The target is UPF0102 protein SAMN02910369_01729, from Eubacteriales.

Target sequence: MENKRRLGAKWERIVADYLRDQGYVILEMNYRTRYSEIDVVAQDSRDLVFVEVKYRTTAAAGDPLESITPTKIRRIRNAALSFLRDKGYDIDNTSIRFDAVGVLGDKINHIKNAF

Starting minibinder sequence: MEEKLEEAKEAIRELAKKEGIEKYLDYFFDEFDDLVEDDPDFDFDYFMQDEDLRFFMRFTIKLVKNQ

Predicted structure:
């Protein structure tokens, strides 16, 4: 039964369910600054994880997850800096990680420390 | 803009010297250039506040050590 809350995009539900099944705690979805964004911020044990999601509906010839553009990597890192500062994290005592999650239909390909 | 850019770089250099982390200067400048490039409305005055500048430098060092 659907809650009265607004449902997010299909990939948001798929990725959130996957990460929760893997034991992650979802902290934020679609965290945005003025010029940058992070698809998911989650806690994996002691690691604060910034996740880039690539979602596709069809099996077109591959767009491998490890091929995230340098510009996209820069923007994710800048958004991570903003998140850490805005939420008051202690940089010296915070373990951070950048992951990529590929979604093709219902299939998940999760690469830890992707960038 | 150009005057503020140079002012921010001097603030980076001065704080790095004060804290004894000059060996990371090239990384600080590279990361700072990336921040400015991605933000047409970059707030130099906010960035140069002591707490924000220190946070930026610690974040940059953490990225270097993780990579």

All structures and binding effects described here are predicted by computation, and none has been measured.

Trial 1. Binder Asp41 forms a salt bridge with target Arg34 and a hydrogen bond to Tyr35, while binder Phe55 rests against target Leu81, Leu84, Arg85 and Ile91. What happens with proline in place of Asp41 and leucine in place of Phe55?

Prediction: Predicted affinity falls, and the starting design remains the parent sequence. No reliable binding pose emerges. Proline cannot reproduce aspartate's polar contacts, a plausible cause, though neither mutation is tested alone here.

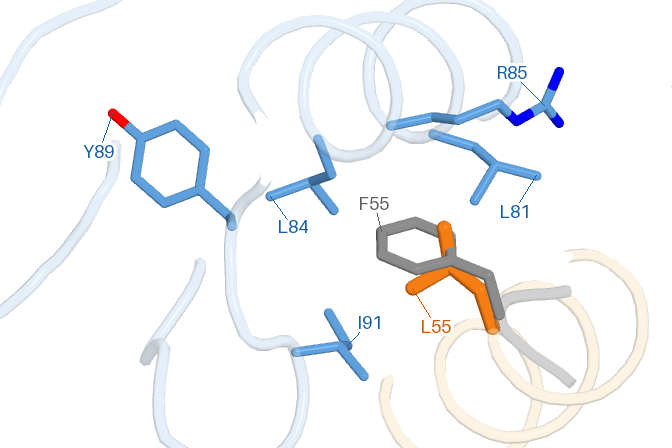
Leucine in place of Phe55 near target Leu81, Leu84 and Ile91, with the old side chain gray, the new one orange and target residues blue. The close-ups each come from a single predicted structure, whose polar contacts are dashed; a bond that most other predictions lack is treated as absent in the text.

Trial 2. Binder Asp52 grazes target Arg85. Binder Lys62 hydrogen-bonds to the target backbone at Ile91 and Thr94 and lies against Ile91 and Ile96. What does tryptophan in place of each do?

Prediction: The pair is predicted to destabilize the complex greatly and is discarded. The binder cannot be placed with confidence. Tryptophan may be too bulky, and it lacks the flexible reach that lets lysine meet backbone carbonyls.

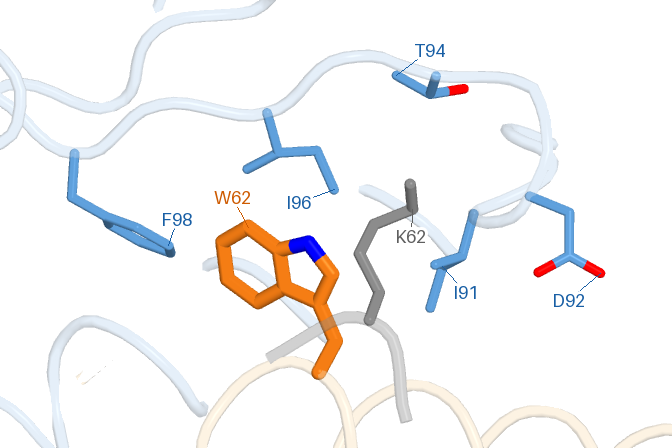
Tryptophan in place of Lys62, near target Ile91, Thr94 and Ile96.

Trial 3. Binder Phe55 and Phe59 both touch target Leu81, Leu84 and Ile91. How does the design fare with glutamine in place of Phe55 and isoleucine in place of Phe59?

Prediction: A much weaker binder is expected, so the parent sequence stays. With no dependable pose, the reason is an inference: one polar and one smaller side chain probably cover this hydrophobic patch poorly.

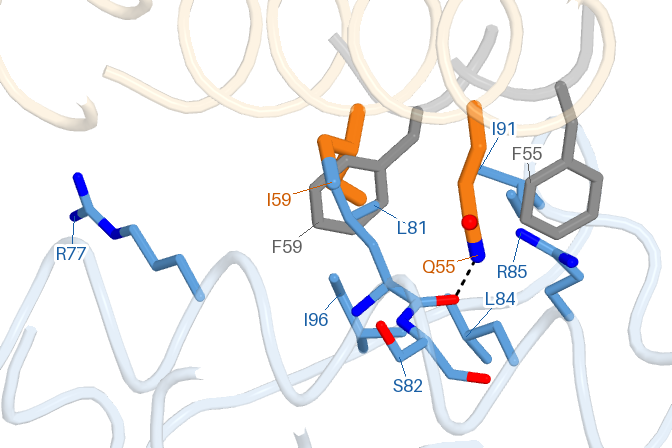
Glutamine in place of Phe55 and isoleucine in place of Phe59, near target Leu81, Leu84 and Ile91.

Trial 4. Binder Leu35 sits against target Asn78 and Leu81, sharing Leu81 with binder Phe55. What follows from valine in place of Leu35 and leucine in place of Phe55?

Prediction: Predicted affinity falls sharply, and the pair is dropped. The pose is uncertain. Valine is shorter than leucine and less suited to a helix, which could matter, but this trial cannot separate the mutations.

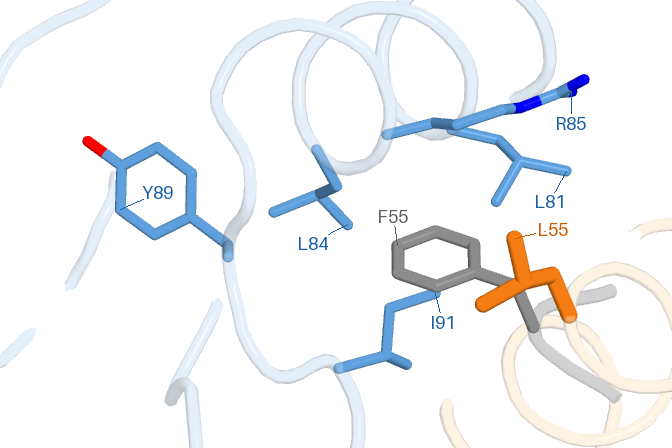
Leucine in place of Phe55, near target Leu81, Leu84 and Arg85.

Trial 5. Binder Asp38, in helix 2, hydrogen-bonds to target Asn78, and Pro40 in the following loop leans on target Tyr35. What about glutamine in place of Asp38 and methionine in place of Pro40?

Prediction: Predicted affinity is about the same, and the parent sequence stands. Gln38 keeps the hydrogen bond and reaches target Arg75, while binder Phe59 adds target Arg77 and Ala80. However, Met40 only brushes Tyr35, and binder Asp41 loses its bond to that tyrosine. Gains and losses may cancel.

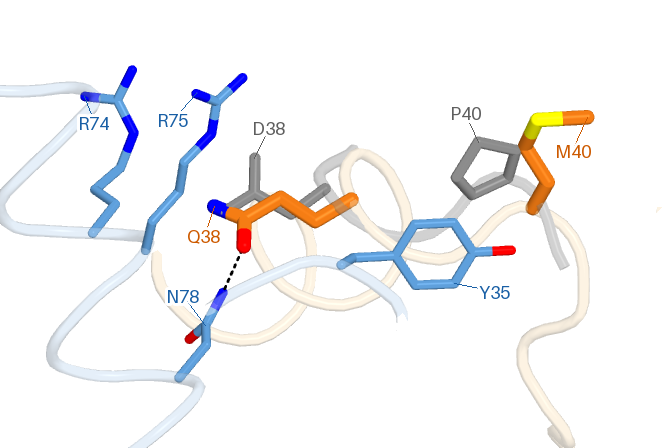
Glutamine in place of Asp38 and methionine in place of Pro40, near target Tyr35, Arg75 and Asn78.

Trial 6. In the binder's helix 2, Asp34 touches target Arg74 and Asp38 bonds to target Asn78. What comes of serine in place of Asp34 and glutamine in place of Asp38?

Prediction: Predicted affinity rises greatly, and both mutations enter the parent sequence. Both new residues hydrogen-bond to Asn78, Gln38 also nestles against it, and binder Phe59 again gains target Arg77 and Ala80. Neutral polar groups seem to suit the asparagine's amide, though neither mutation can take sole credit.

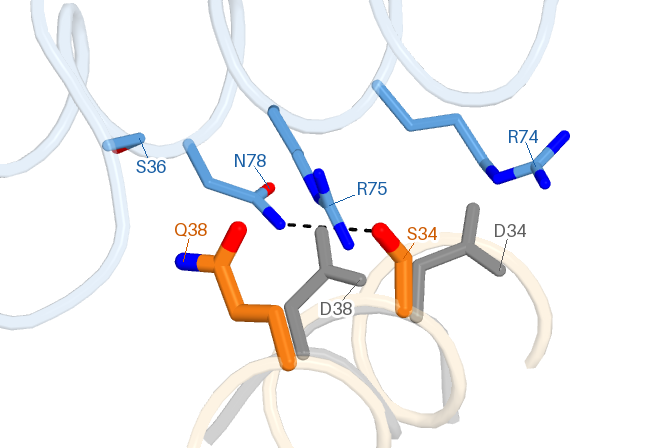
Serine in place of Asp34 and glutamine in place of Asp38, near target Arg74, Arg75 and Asn78.

Trial 7. Binder Gln38 now engages target Asn78, and binder Pro40 meets target Tyr35. What is the effect of glutamate in place of Gln38 and phenylalanine in place of Pro40?

Prediction: This is expected to be a weaker binder and is not kept. Glu38 trades Asn78 for a salt bridge with target Arg75. Phe40 still meets Tyr35, but binder Asp41 loses its hydrogen bond there. The new charge pair apparently fails to repay these losses.

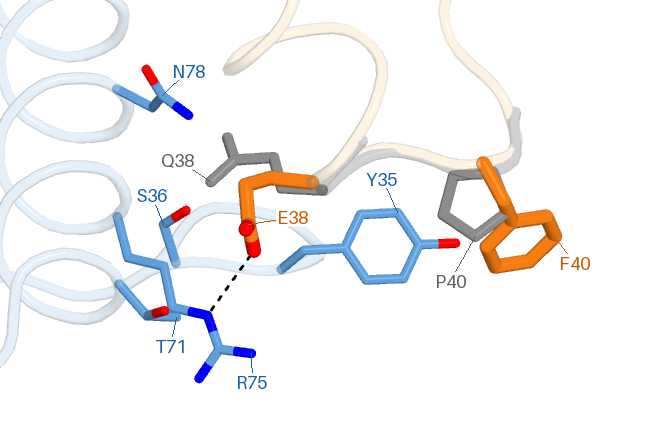
Glutamate in place of Gln38 and phenylalanine in place of Pro40, near target Tyr35, Arg75 and Asn78.

Trial 8. Binder Leu35 contacts target Asn78 and Leu81, and binder Asp52 now forms a salt bridge with target Arg85. What happens with glutamate in place of each?

Prediction: The mutations are predicted to destabilize the complex severely, and neither is kept. Glu52 preserves the salt bridge and binder Gln38 gains target Arg75, but Glu35 loses Leu81. Putting a charge beside that hydrophobic residue is the likelier problem.

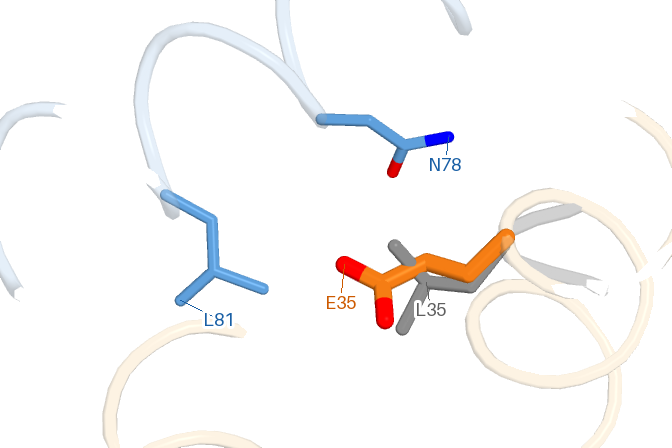
Glutamate in place of Leu35, near target Asn78 and Leu81.

Trial 9. What does serine in place of binder Leu35, the neighbor of target Asn78 and Leu81, do on its own?

Prediction: Predicted affinity falls steeply, so leucine stays. Ser35 hydrogen-bonds to Asn78 but loses Leu81, and binder Gln38 fits less closely against Asn78. An extra hydrogen bond appears to be a poor substitute for hydrophobic contact here.

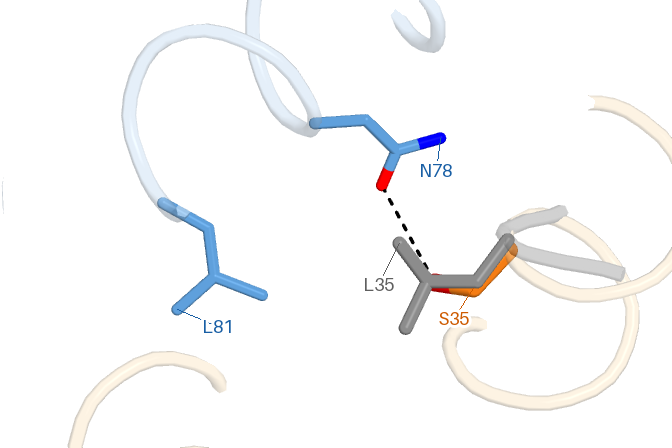
Serine in place of Leu35, near target Asn78 and Leu81.

Trial 10. Binder Glu31 skims target Arg77 and Asn78, while binder Phe59 lies among target Arg77, Ala80, Leu81, Leu84, Ile91 and Ile96. How do aspartate in place of Glu31 and leucine in place of Phe59 fare?

Prediction: A far weaker binder is expected, and the parent sequence is retained. No trustworthy pose results. Leucine may underfill the space the ring occupies, although Asp31 could contribute too.

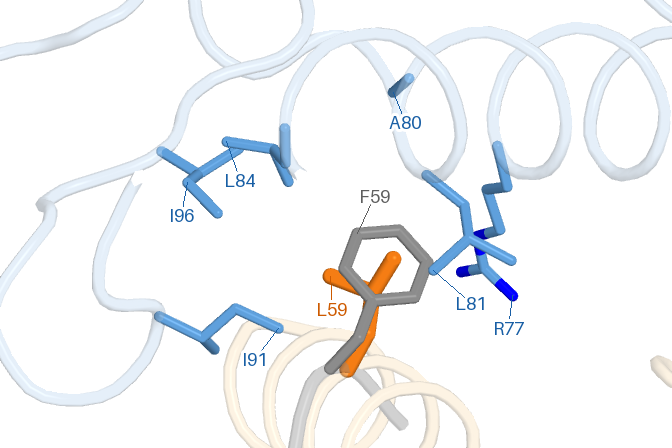
Leucine in place of Phe59, near target Ala80, Leu81, Leu84 and Ile96.

Trial 11. Binder Asp52, in helix 4, pairs its charge with target Arg85. What does asparagine in place of Asp52 do?

Prediction: Predicted affinity hardly moves, and aspartate stays. Asn52 hydrogen-bonds to Arg85, suggesting that a neutral polar contact serves about as well.

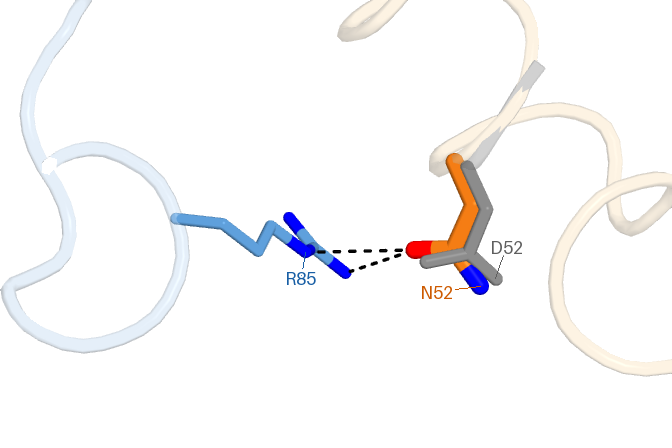
Asparagine in place of Asp52, beside target Arg85.

Trial 12. Binder Arg58, also in helix 4, lies against target Ile91. What follows from glutamine in place of Arg58?

Prediction: The predicted stability of the complex is essentially unchanged, so arginine remains. Gln58 touches Ile91 too, so the contact probably depends on side-chain carbons more than charge.

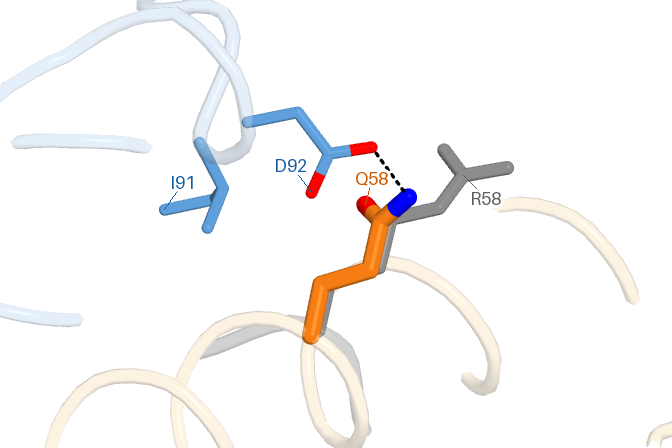
Glutamine in place of Arg58, near target Ile91 and Asp92.

Trial 13. Binder Leu15, in helix 1, has no lasting target contact, and binder Tyr46, in helix 3, just reaches target Arg85. What about lysine in place of Leu15 and glutamine in place of Tyr46?

Prediction: The pair is predicted to stabilize the complex and joins the parent sequence. Neither new residue consistently touches the target, but binder Arg54 gains a salt bridge with target Asp92. The effect may be indirect, and the contacts do not reveal which mutation is responsible.

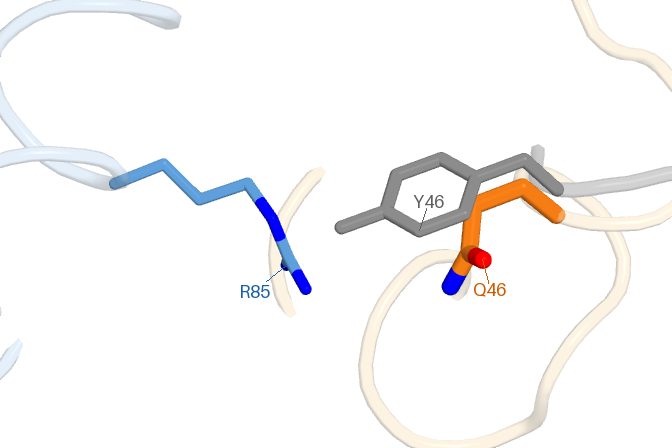
Glutamine in place of Tyr46, with target Arg85.

Trial 14. Binder Glu51, in helix 4, makes no persistent contact with the target. What happens with aspartate in place of Glu51?

Prediction: Predicted affinity stays about level, and the mutation is not adopted. Asp51 likewise stays off the target, which may explain the result, although binder Ser34 picks up target Arg74.

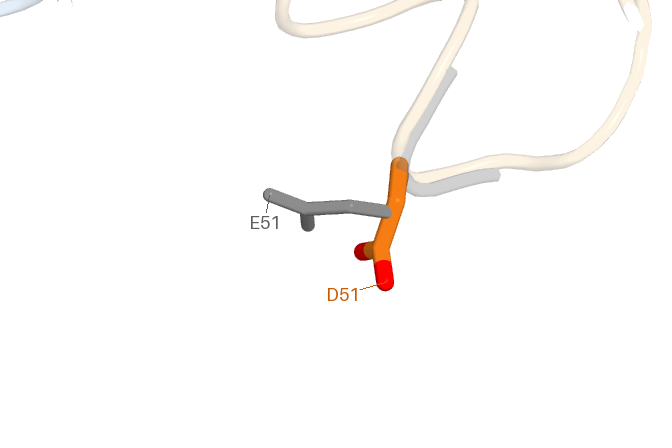
Aspartate in place of Glu51, with no target residue near enough to draw.

Trial 15. In the current parent sequence, binder Asp52 both presses against target Arg85 and forms a salt bridge with it. How does asparagine in place of Asp52 fare here?

Prediction: An about equally strong binder is expected, and aspartate is retained. Asn52 again hydrogen-bonds to Arg85, so the charge seems dispensable.

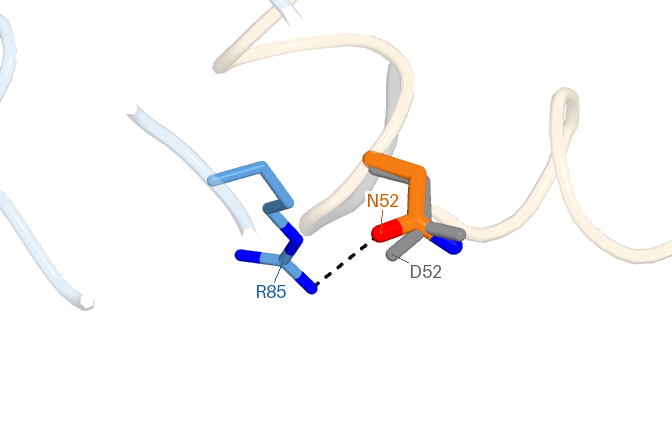
Asparagine in place of Asp52, next to target Arg85.

Trial 16. Binder Phe55, in helix 4, covers target Leu81, Leu84, Arg85 and Ile91. What does leucine in place of Phe55 do alone?

Prediction: Predicted affinity rises, and leucine is carried forward. Leu55 touches the same residues, while binder Asp52 loses its salt bridge and binder Asn66 loses a hydrogen bond to the backbone of target Ile96. These contacts do not explain the gain, though leucine may fit more comfortably. The result points to Pro41 and Val35 as the liabilities in trials 1 and 4, albeit in a different parent sequence.

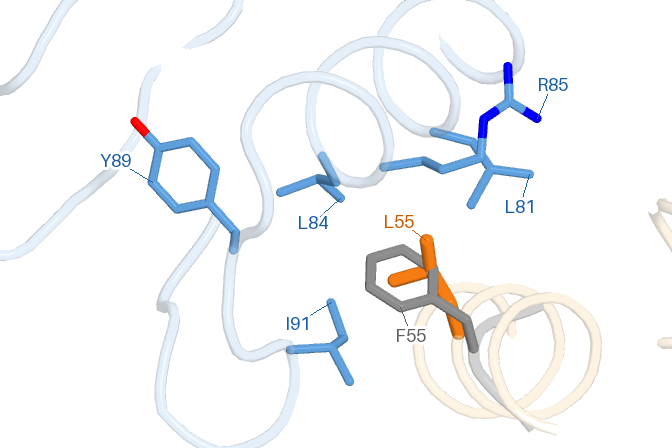
Leucine in place of Phe55, near target Leu81, Leu84, Arg85 and Ile91.

The best design overall carries Lys15, Ser34, Gln38, Gln46 and Leu55. Its interface is confidently modelled, and it is expected to be a much stronger binder than the starting design.

Final sequence: MEEKLEEAKEAIREKAKKEGIEKYLDYFFDEFDSLVEQDPDFDFDQFMQDEDLRLFMRFTIKLVKNQ

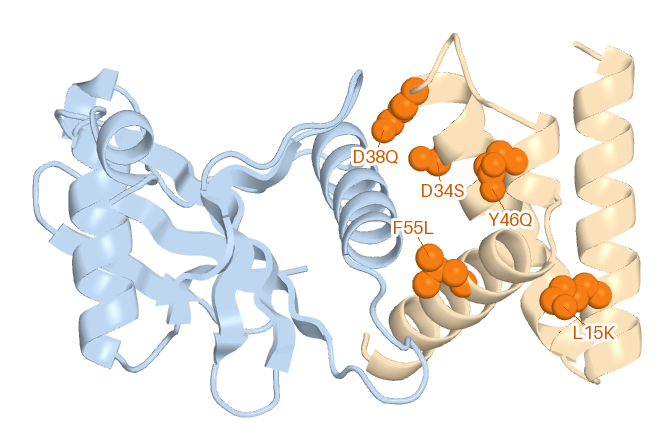
The whole final complex, with the target pale blue, the binder pale orange and side chains that differ from the start as orange spheres.

The predictions favor a hydrophobic center over target Leu81, Leu84 and Ile91, supplied by binder Leu35, Leu55 and Phe59. Around it, they favor neutral hydrogen-bonding residues at binder positions 34 and 38, facing target Asn78. The best design also keeps binder Pro40 and Asp41 at the target's Arg34 and Tyr35 loop, binder Lys62 on the target backbone at Ile91 and Thr94, and binder Arg54 paired with target Asp92. Binder positions 51, 52 and 58 tolerate the polar replacements tried.

The clearest thing to avoid is a small polar residue at binder position 35. Paired mutations also argue, less directly, against valine or glutamate there, a smaller side chain at 59, proline at 41 and tryptophan at 62.